The target is a DUF1659 domain-containing protein from Selenomonas.

Target sequence: MPTIRSKQTTTLKITRVKGTSSTGKDTHDYVNLSVNPELEDGDVLSIGTKLSNLQQYPVDGISRIDASSLAEEH

Starting nanobody, numbered sequentially along the chain: EVQLVESGGGLVQPGGSLRLSCAASGFTFLNNRAGWFRQAPGQEREFVAAIAAYSDNTDYSDSAEGRFTISRDNAKNTVYLQMNSLKPEDTGVYFCARRGIGGAADAWDVWGQGTQVTVSS

This is the structural model for those sequences.
């Protein structure tokens, strides 16, 4: 049976720094936003960059997470 | 190749000022949080200041707050540490570092060789 993959979601993830210790150990939280899966990586990064400038915590990184369903084709 | 090169250290009298520079190659400081650390002989390396990826948000250690300013020039791909009102306790080797991109196991993953700052009368 052939396996099929359907692309269902894309998440823009912003990693934020909530605190930094005297030795440089960070604690983090995340902002996750659903975005159009057809966006190019450059557009996702541009959106993440703009959102990073609209909030007060230092940002550690911007990521794209794509999730898909797998099934057997009938 | 990813590299960080610090410059601007030197000998200065108490109350004086220095500006440290950290030039990056192989990546852009826009994409990675960057920071300054310092280490005196026989002491643990300690956090001084950091500037965020993608924004101008900054954070400082208690000892740096109000005296030191971290900044970034994206066109030159360079991070600075302006140090004012220097004290003998600020003496040490100052390292520039890049924060690895976020996640549970990330760390400060690229370090410069360091630049000496000596505050002495």
């Amino acid at each position: 049976m052939p396996t099929i993959r359907s692309k269902q979601t894309t998440t823009l993830k912003i990693t934020r720094v909530k605190g930094t210790s005297s030795t440089g150990k960070d604690t983090h939280d995340y902002v996750n936003l659903s975005v159009n899966p057809e966006l190019e990586d450059g557009d996702v990064l541009s959106i993440g960059t703009k959102l990073s400038n609209l909030q007060q915590y230092p940002v550690d990184g911007i990521s794209r997470i794509d999730a898909s369903s797998l099934a057997e084709e009938h | 190749e990813v590299q960080l090169v610090e410059s601007g250290g030197g000998l200065v009298q108490p109350g004086g000022s220095l500006r440290l520079s950290c030039a990056a190659s192989g990546f852009t400081f826009l994409n990675n949080r960057a920071g300054w650390f310092r280490q005196a002989p026989g002491q643990e390396r300690e956090f001084v200041a950091a500037i965020a990826a993608y924004s101008d948000n900054t954070d400082y250690s208690d000892s740096a707050e109000g005296r030191f300013t971290i900044s970034r020039d994206n066109a030159k791909n360079t991070v600075y540490l302006q140090m004012n009102s220097l004290k003998p306790e600020d003496t040490g080797v100052y390292f520039c570092a890049r924060r690895g991109i976020g996640g549970a196991a990330d760390a400060w993953d690229v370090w410069g060789q360091g630049t000496q700052v000596t505050v002495s009368s």

All structures and binding effects described here are computed by a model rather than measured.

## Trial 1: A53H

A53H, in CDR2, lowers predicted affinity. The binder's Ala53 makes a backbone-to-backbone hydrogen bond with target Val59. Histidine could make that bond too, but its ring may not fit where the main chains come so close. The model finds no reliable pose for the mutant, so the crowding is an inference.

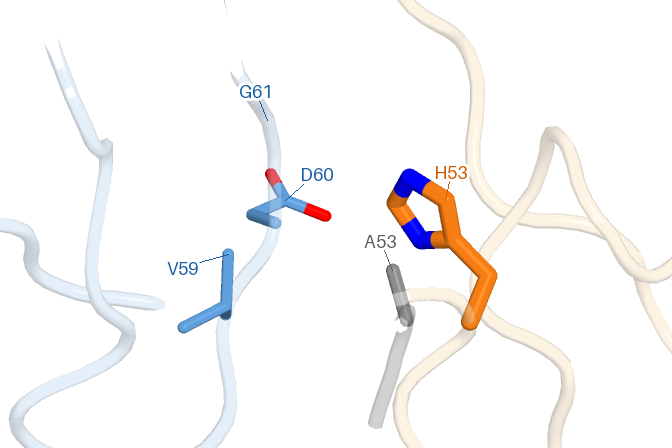
A53H near target Val59, Asp60 and Gly61, with the old side chain in gray, the new one in orange and target residues in blue. Dashes in these pictures mark polar contacts in a single prediction; the text counts only contacts that most of the models share.

## Trial 2: D106G

With D106G in CDR3, predicted binding is weaker. The binder's Asp106 sits close to target Asp60, so removing a like charge might seem helpful, yet the complex becomes uncertain. The contacts don't explain this, though glycine may make the loop too flexible.

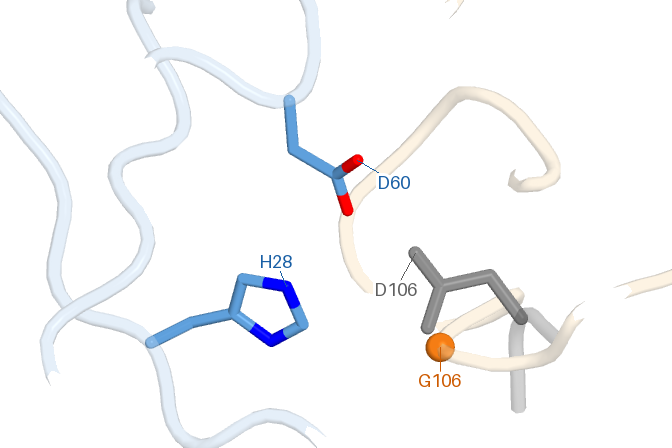
D106G with target His28 and Asp60.

## Trial 3: R33M

The CDR1 mutation R33M makes the nanobody less likely to bind, by the model. Its Arg33 rests against target Val17 and Asp60, hydrogen-bonds to Thr20 and forms a salt bridge with Asp26. Methionine offers a long nonpolar chain but cannot replace those polar interactions, which is probably why no convincing pose emerges.

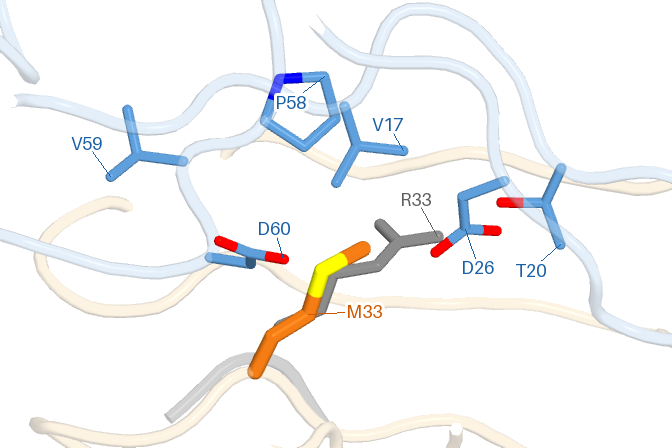
R33M among target Val17, Thr20, Asp26 and Asp60.

## Trial 4: D59I

Predicted affinity drops with D59I in CDR2. The binder's Asp59 only grazes target Thr20 and Pro58, yet the isoleucine variant cannot be placed with confidence. Such light contacts leave the cause unclear; the site may prefer a polar group.

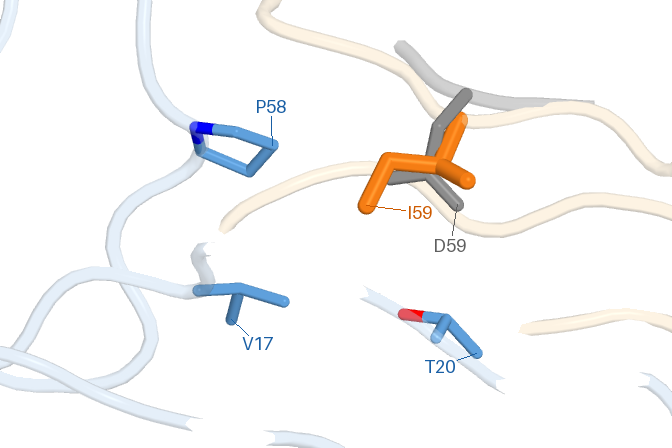
D59I beside target Val17, Thr20 and Pro58.

## Trial 5: N57Y

N57Y, also in CDR2, weakens predicted binding. The binder's Asn57 hydrogen-bonds to the backbone of target Gln56 and lies against target Tyr57 and Pro58. With tyrosine, the model settles on no clear arrangement, perhaps because the long, rigid ring doesn't fit against this target loop.

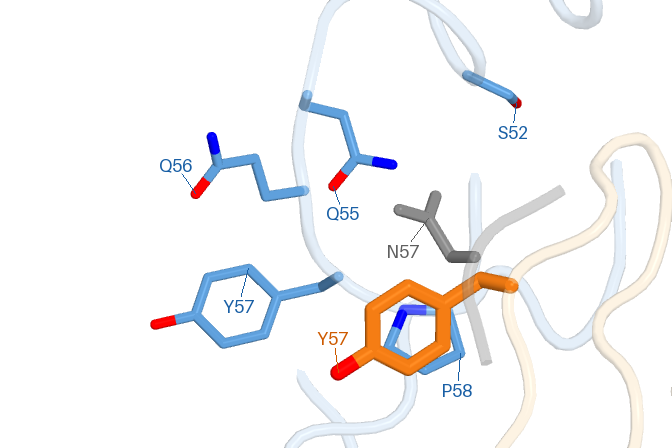
N57Y next to target Gln56, Tyr57 and Pro58.

## Trial 6: S55Y

S55Y gives lower predicted affinity. Ser55, in the binder's CDR2, sits against Asn53 on a target helix. Tyrosine needs much more room than serine, and the lack of a dependable pose suggests that it has trouble finding it.

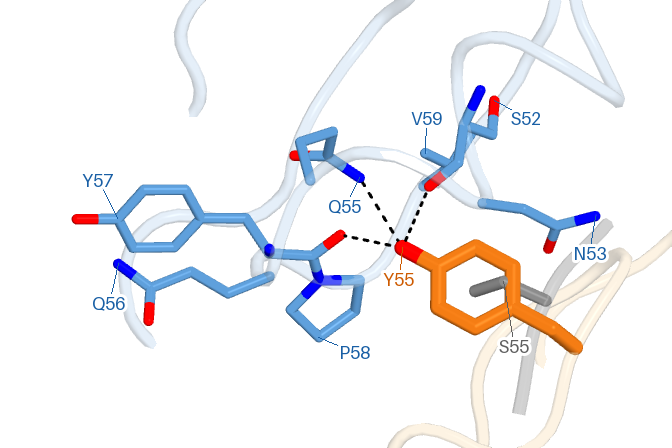
S55Y with target Ser52, Asn53 and the stretch from Gln55 to Val59.

## Trial 7: Y54Q

The model rates Y54Q as less likely to bind. Tyr54 in the binder's CDR2 nestles against target Leu45, Thr49, Gly61 and Ile62, while its backbone hydrogen-bonds to target Asn53. Flexible, polar glutamine is presumably a poor substitute for a broad ring on this largely nonpolar patch, and its placement is uncertain. The starting nanobody remains the best design so far.

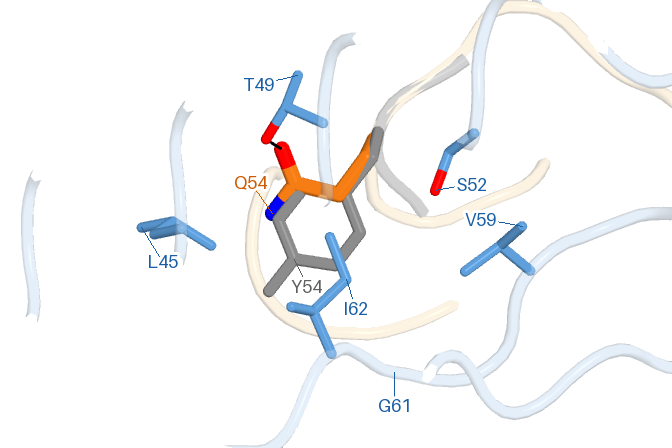
Y54Q among target Leu45, Thr49, Gly61 and Ile62.

## Trial 8: N57I

N57I raises predicted affinity and is carried forward. The binder gives up the hydrogen bond from Asn57 to the backbone of target Gln56, and Ile57 instead lies along target Gln56, Tyr57 and Pro58. Nonpolar contact with this loop appears to be worth more than the lost bond. Since tyrosine fared worse here, the preference seems to be for a compact aliphatic side chain.

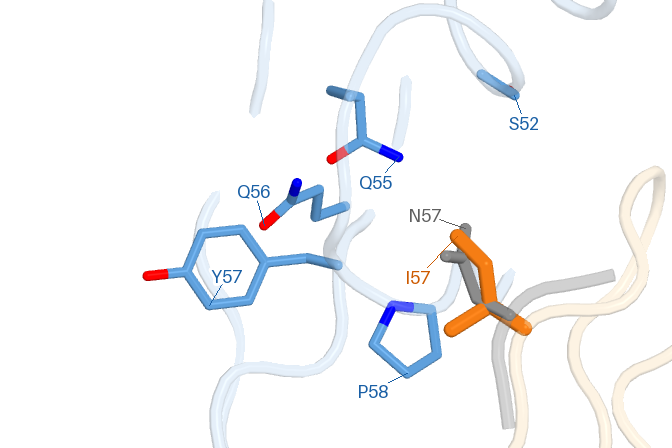
N57I alongside target Gln56, Tyr57 and Pro58.

## Trial 9: A52W

Adding A52W to the N57I design makes predicted binding much weaker. The methyl group of Ala52, in the binder's CDR2, is tucked against target Pro58. A tryptophan there would probably force the surfaces apart, and the model produces no trustworthy complex.

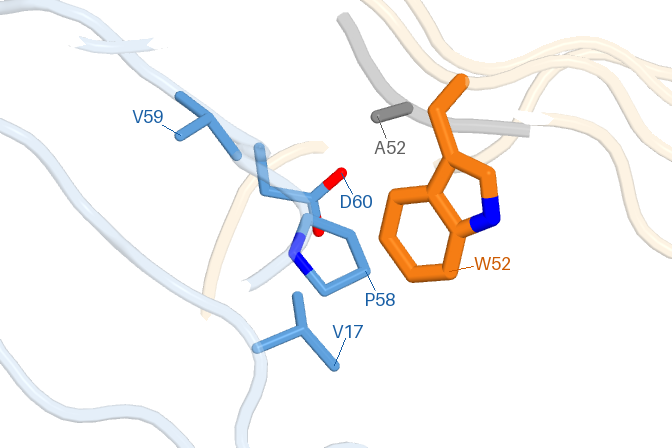
A52W near target Val17, Pro58, Val59 and Asp60.

## Trial 10: Y54S

Predicted affinity falls sharply with Y54S. In the best design so far, the binder's Tyr54 covers target Leu45, Gly61 and Ile62, and its backbone bonds to target Asn53. Serine is likely too short to span that patch, and no well-defined pose remains. Together with Y54Q, this suggests that the ring matters and that a polar group alone cannot replace it.

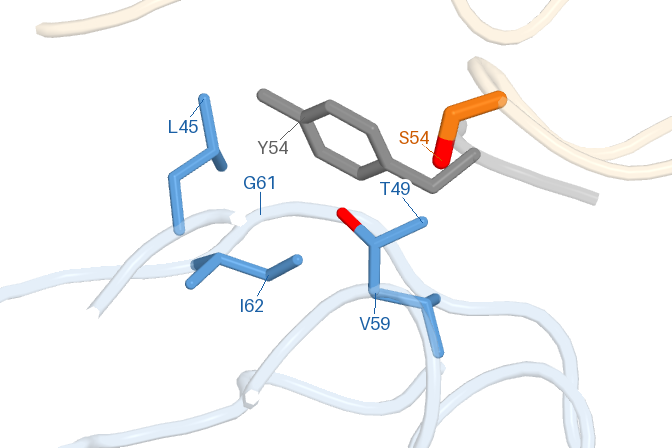
Y54S with target Leu45, Thr49, Gly61 and Ile62.

## Trial 11: R99K

R99K, in CDR3, makes predicted binding much stronger, and it joins N57I in the best design so far. The binder's Arg99 presses against target Asp26 and Asp60 and forms salt bridges with both. Lys99 keeps both bridges without that packing. Its small ammonium group may sit between the carboxylates more comfortably than arginine's wide guanidinium, although the contacts alone don't account for so large a gain.

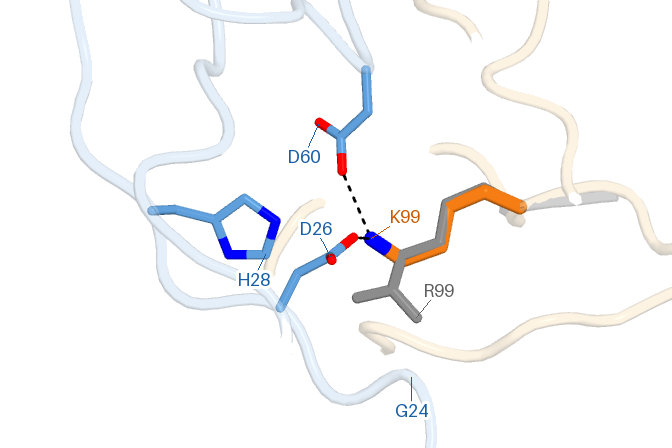
R99K with target Gly24, Asp26, His28 and Asp60.

## Trial 12: A105G

A105G leaves predicted affinity essentially unchanged and is not kept. Ala105, in the binder's CDR3, has no consistent contact with the target, and Gly105 only brushes target Asp60. The methyl group seems to contribute little either way.

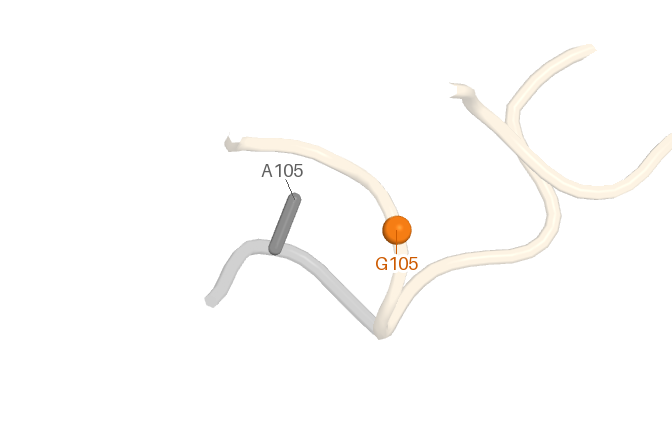
A105G, with the old binder laid onto the new pose and no target residue close enough to draw.

## Trial 13: S55I

With S55I, the nanobody is less likely to bind, by the model. Its Ser55 now only skims target Ser52 and Asn53, whereas Ile55 makes fuller contact with both and with target Val59. Next door, the binder's Tyr54 gains contact with target Gly61 but loses its backbone hydrogen bond to target Asn53. That loss may outweigh the added packing. As with S55Y, extra bulk seems to disturb how CDR2 sits, so serine stays.

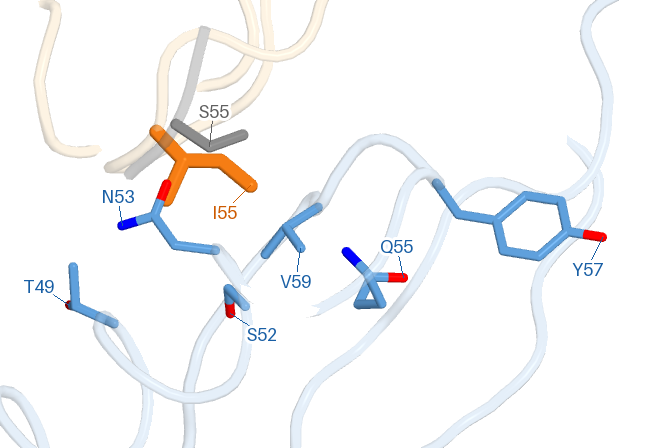
S55I beside target Ser52, Asn53 and Val59.

## Trial 14: A53T

Predicted binding is weaker after A53T. The binder's Thr53 keeps the backbone hydrogen bond to target Val59 but loses alanine's contact with target Asp60. New contacts appear elsewhere, from binder Phe47 to target Ser22 and from binder Tyr54 to target Val59 and Gly61, without making up the difference. Threonine and histidine both point to limited room here, and alanine is retained.

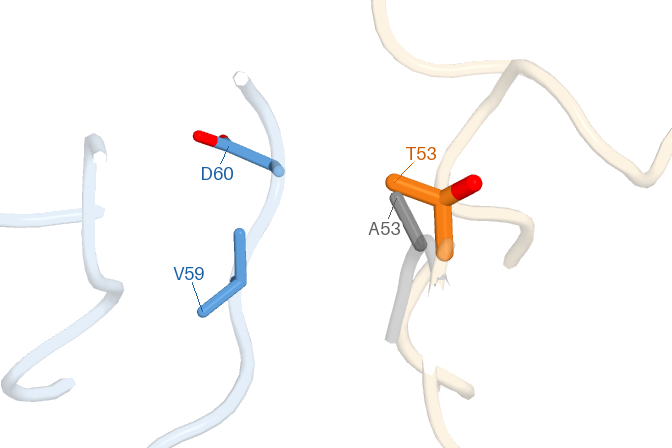
A53T next to target Val59 and Asp60.

## Trial 15: L30F

L30F, in CDR1, gives higher predicted affinity and is added to the best design so far. The binder's Leu30 makes no lasting contact with the target, while Phe30 reaches target Thr49. The larger ring probably helps by extending the interface along that helix.

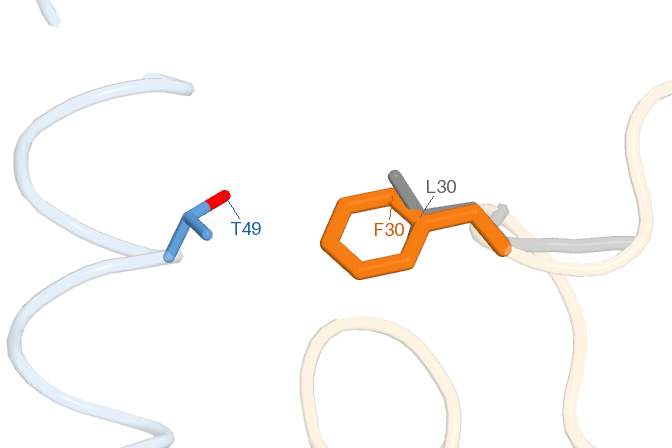
L30F with target Thr49.

## Trial 16: A52M

A52M makes the nanobody far less likely to bind, by the model, and is dropped. The binder's Ala52 still rests on target Pro58, and with methionine there is no credible docked arrangement. This flexible side chain fares poorly just as rigid tryptophan does, which points to size as the problem.

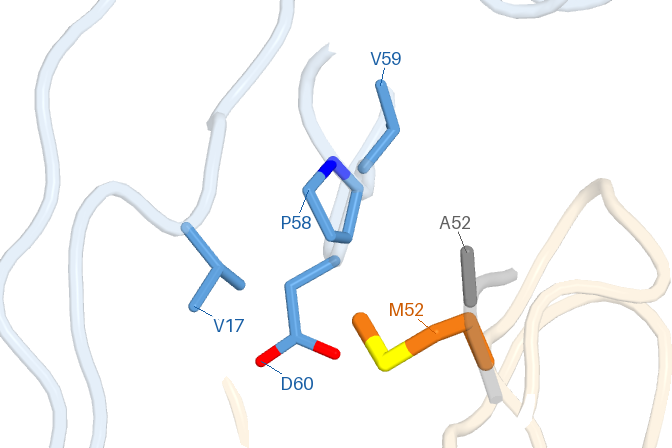
A52M among target Val17, Pro58, Val59 and Asp60.

## The resulting design and what the target favors

The best design overall carries L30F, N57I and R99K. Its predicted binding is much stronger than that of the starting nanobody, and its interface is modelled with confidence.

Final sequence: EVQLVESGGGLVQPGGSLRLSCAASGFTFFNNRAGWFRQAPGQEREFVAAIAAYSDITDYSDSAEGRFTISRDNAKNTVYLQMNSLKPEDTGVYFCARKGIGGAADAWDVWGQGTQVTVSS

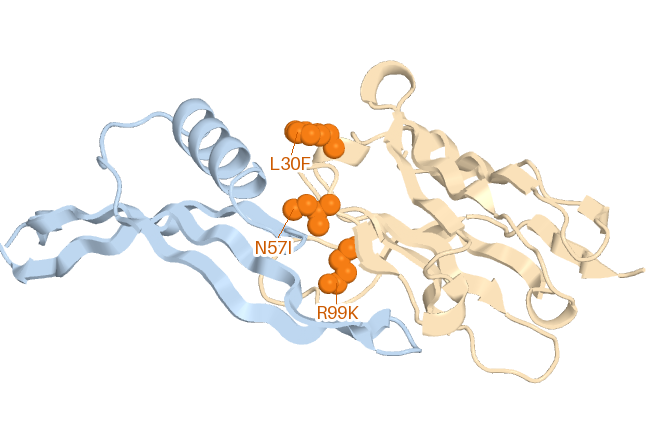
The whole final complex, with the target in pale blue, the binder in pale orange and the side chains that differ from the start as orange spheres.

The predictions favor positive charge facing target Asp26 and Asp60: lysine at binder position 99 to bridge both, and arginine at 33 to pair with Asp26 and hydrogen-bond to target Thr20. They also favor well-fitted hydrophobic groups, with an aromatic ring at binder position 54 on the patch around target Leu45 and Ile62, phenylalanine at 30 against target Thr49, and isoleucine at 57 along the target loop from Gln56 to Pro58.

The binder's framework residues Phe37 and Phe47, with Trp108 of CDR3, hold the target stretch from Thr20 to Gly24, though no trial tests them. Predicted binding is also stronger with the binder's Asp59 and Asp106 left in place. The former hydrogen-bonds to target Thr20 in the final model, while the latter lies near a like charge, target Asp26, and its benefit remains unexplained.

What the predictions disfavor is removing the ring at binder position 54 or the arginine at 33, placing tyrosine at 57, and enlarging the binder's Ala52, Ala53 or Ser55. Keeping those three small appears to let CDR2 come close enough to make its backbone hydrogen bonds with target Val59 and Asn53.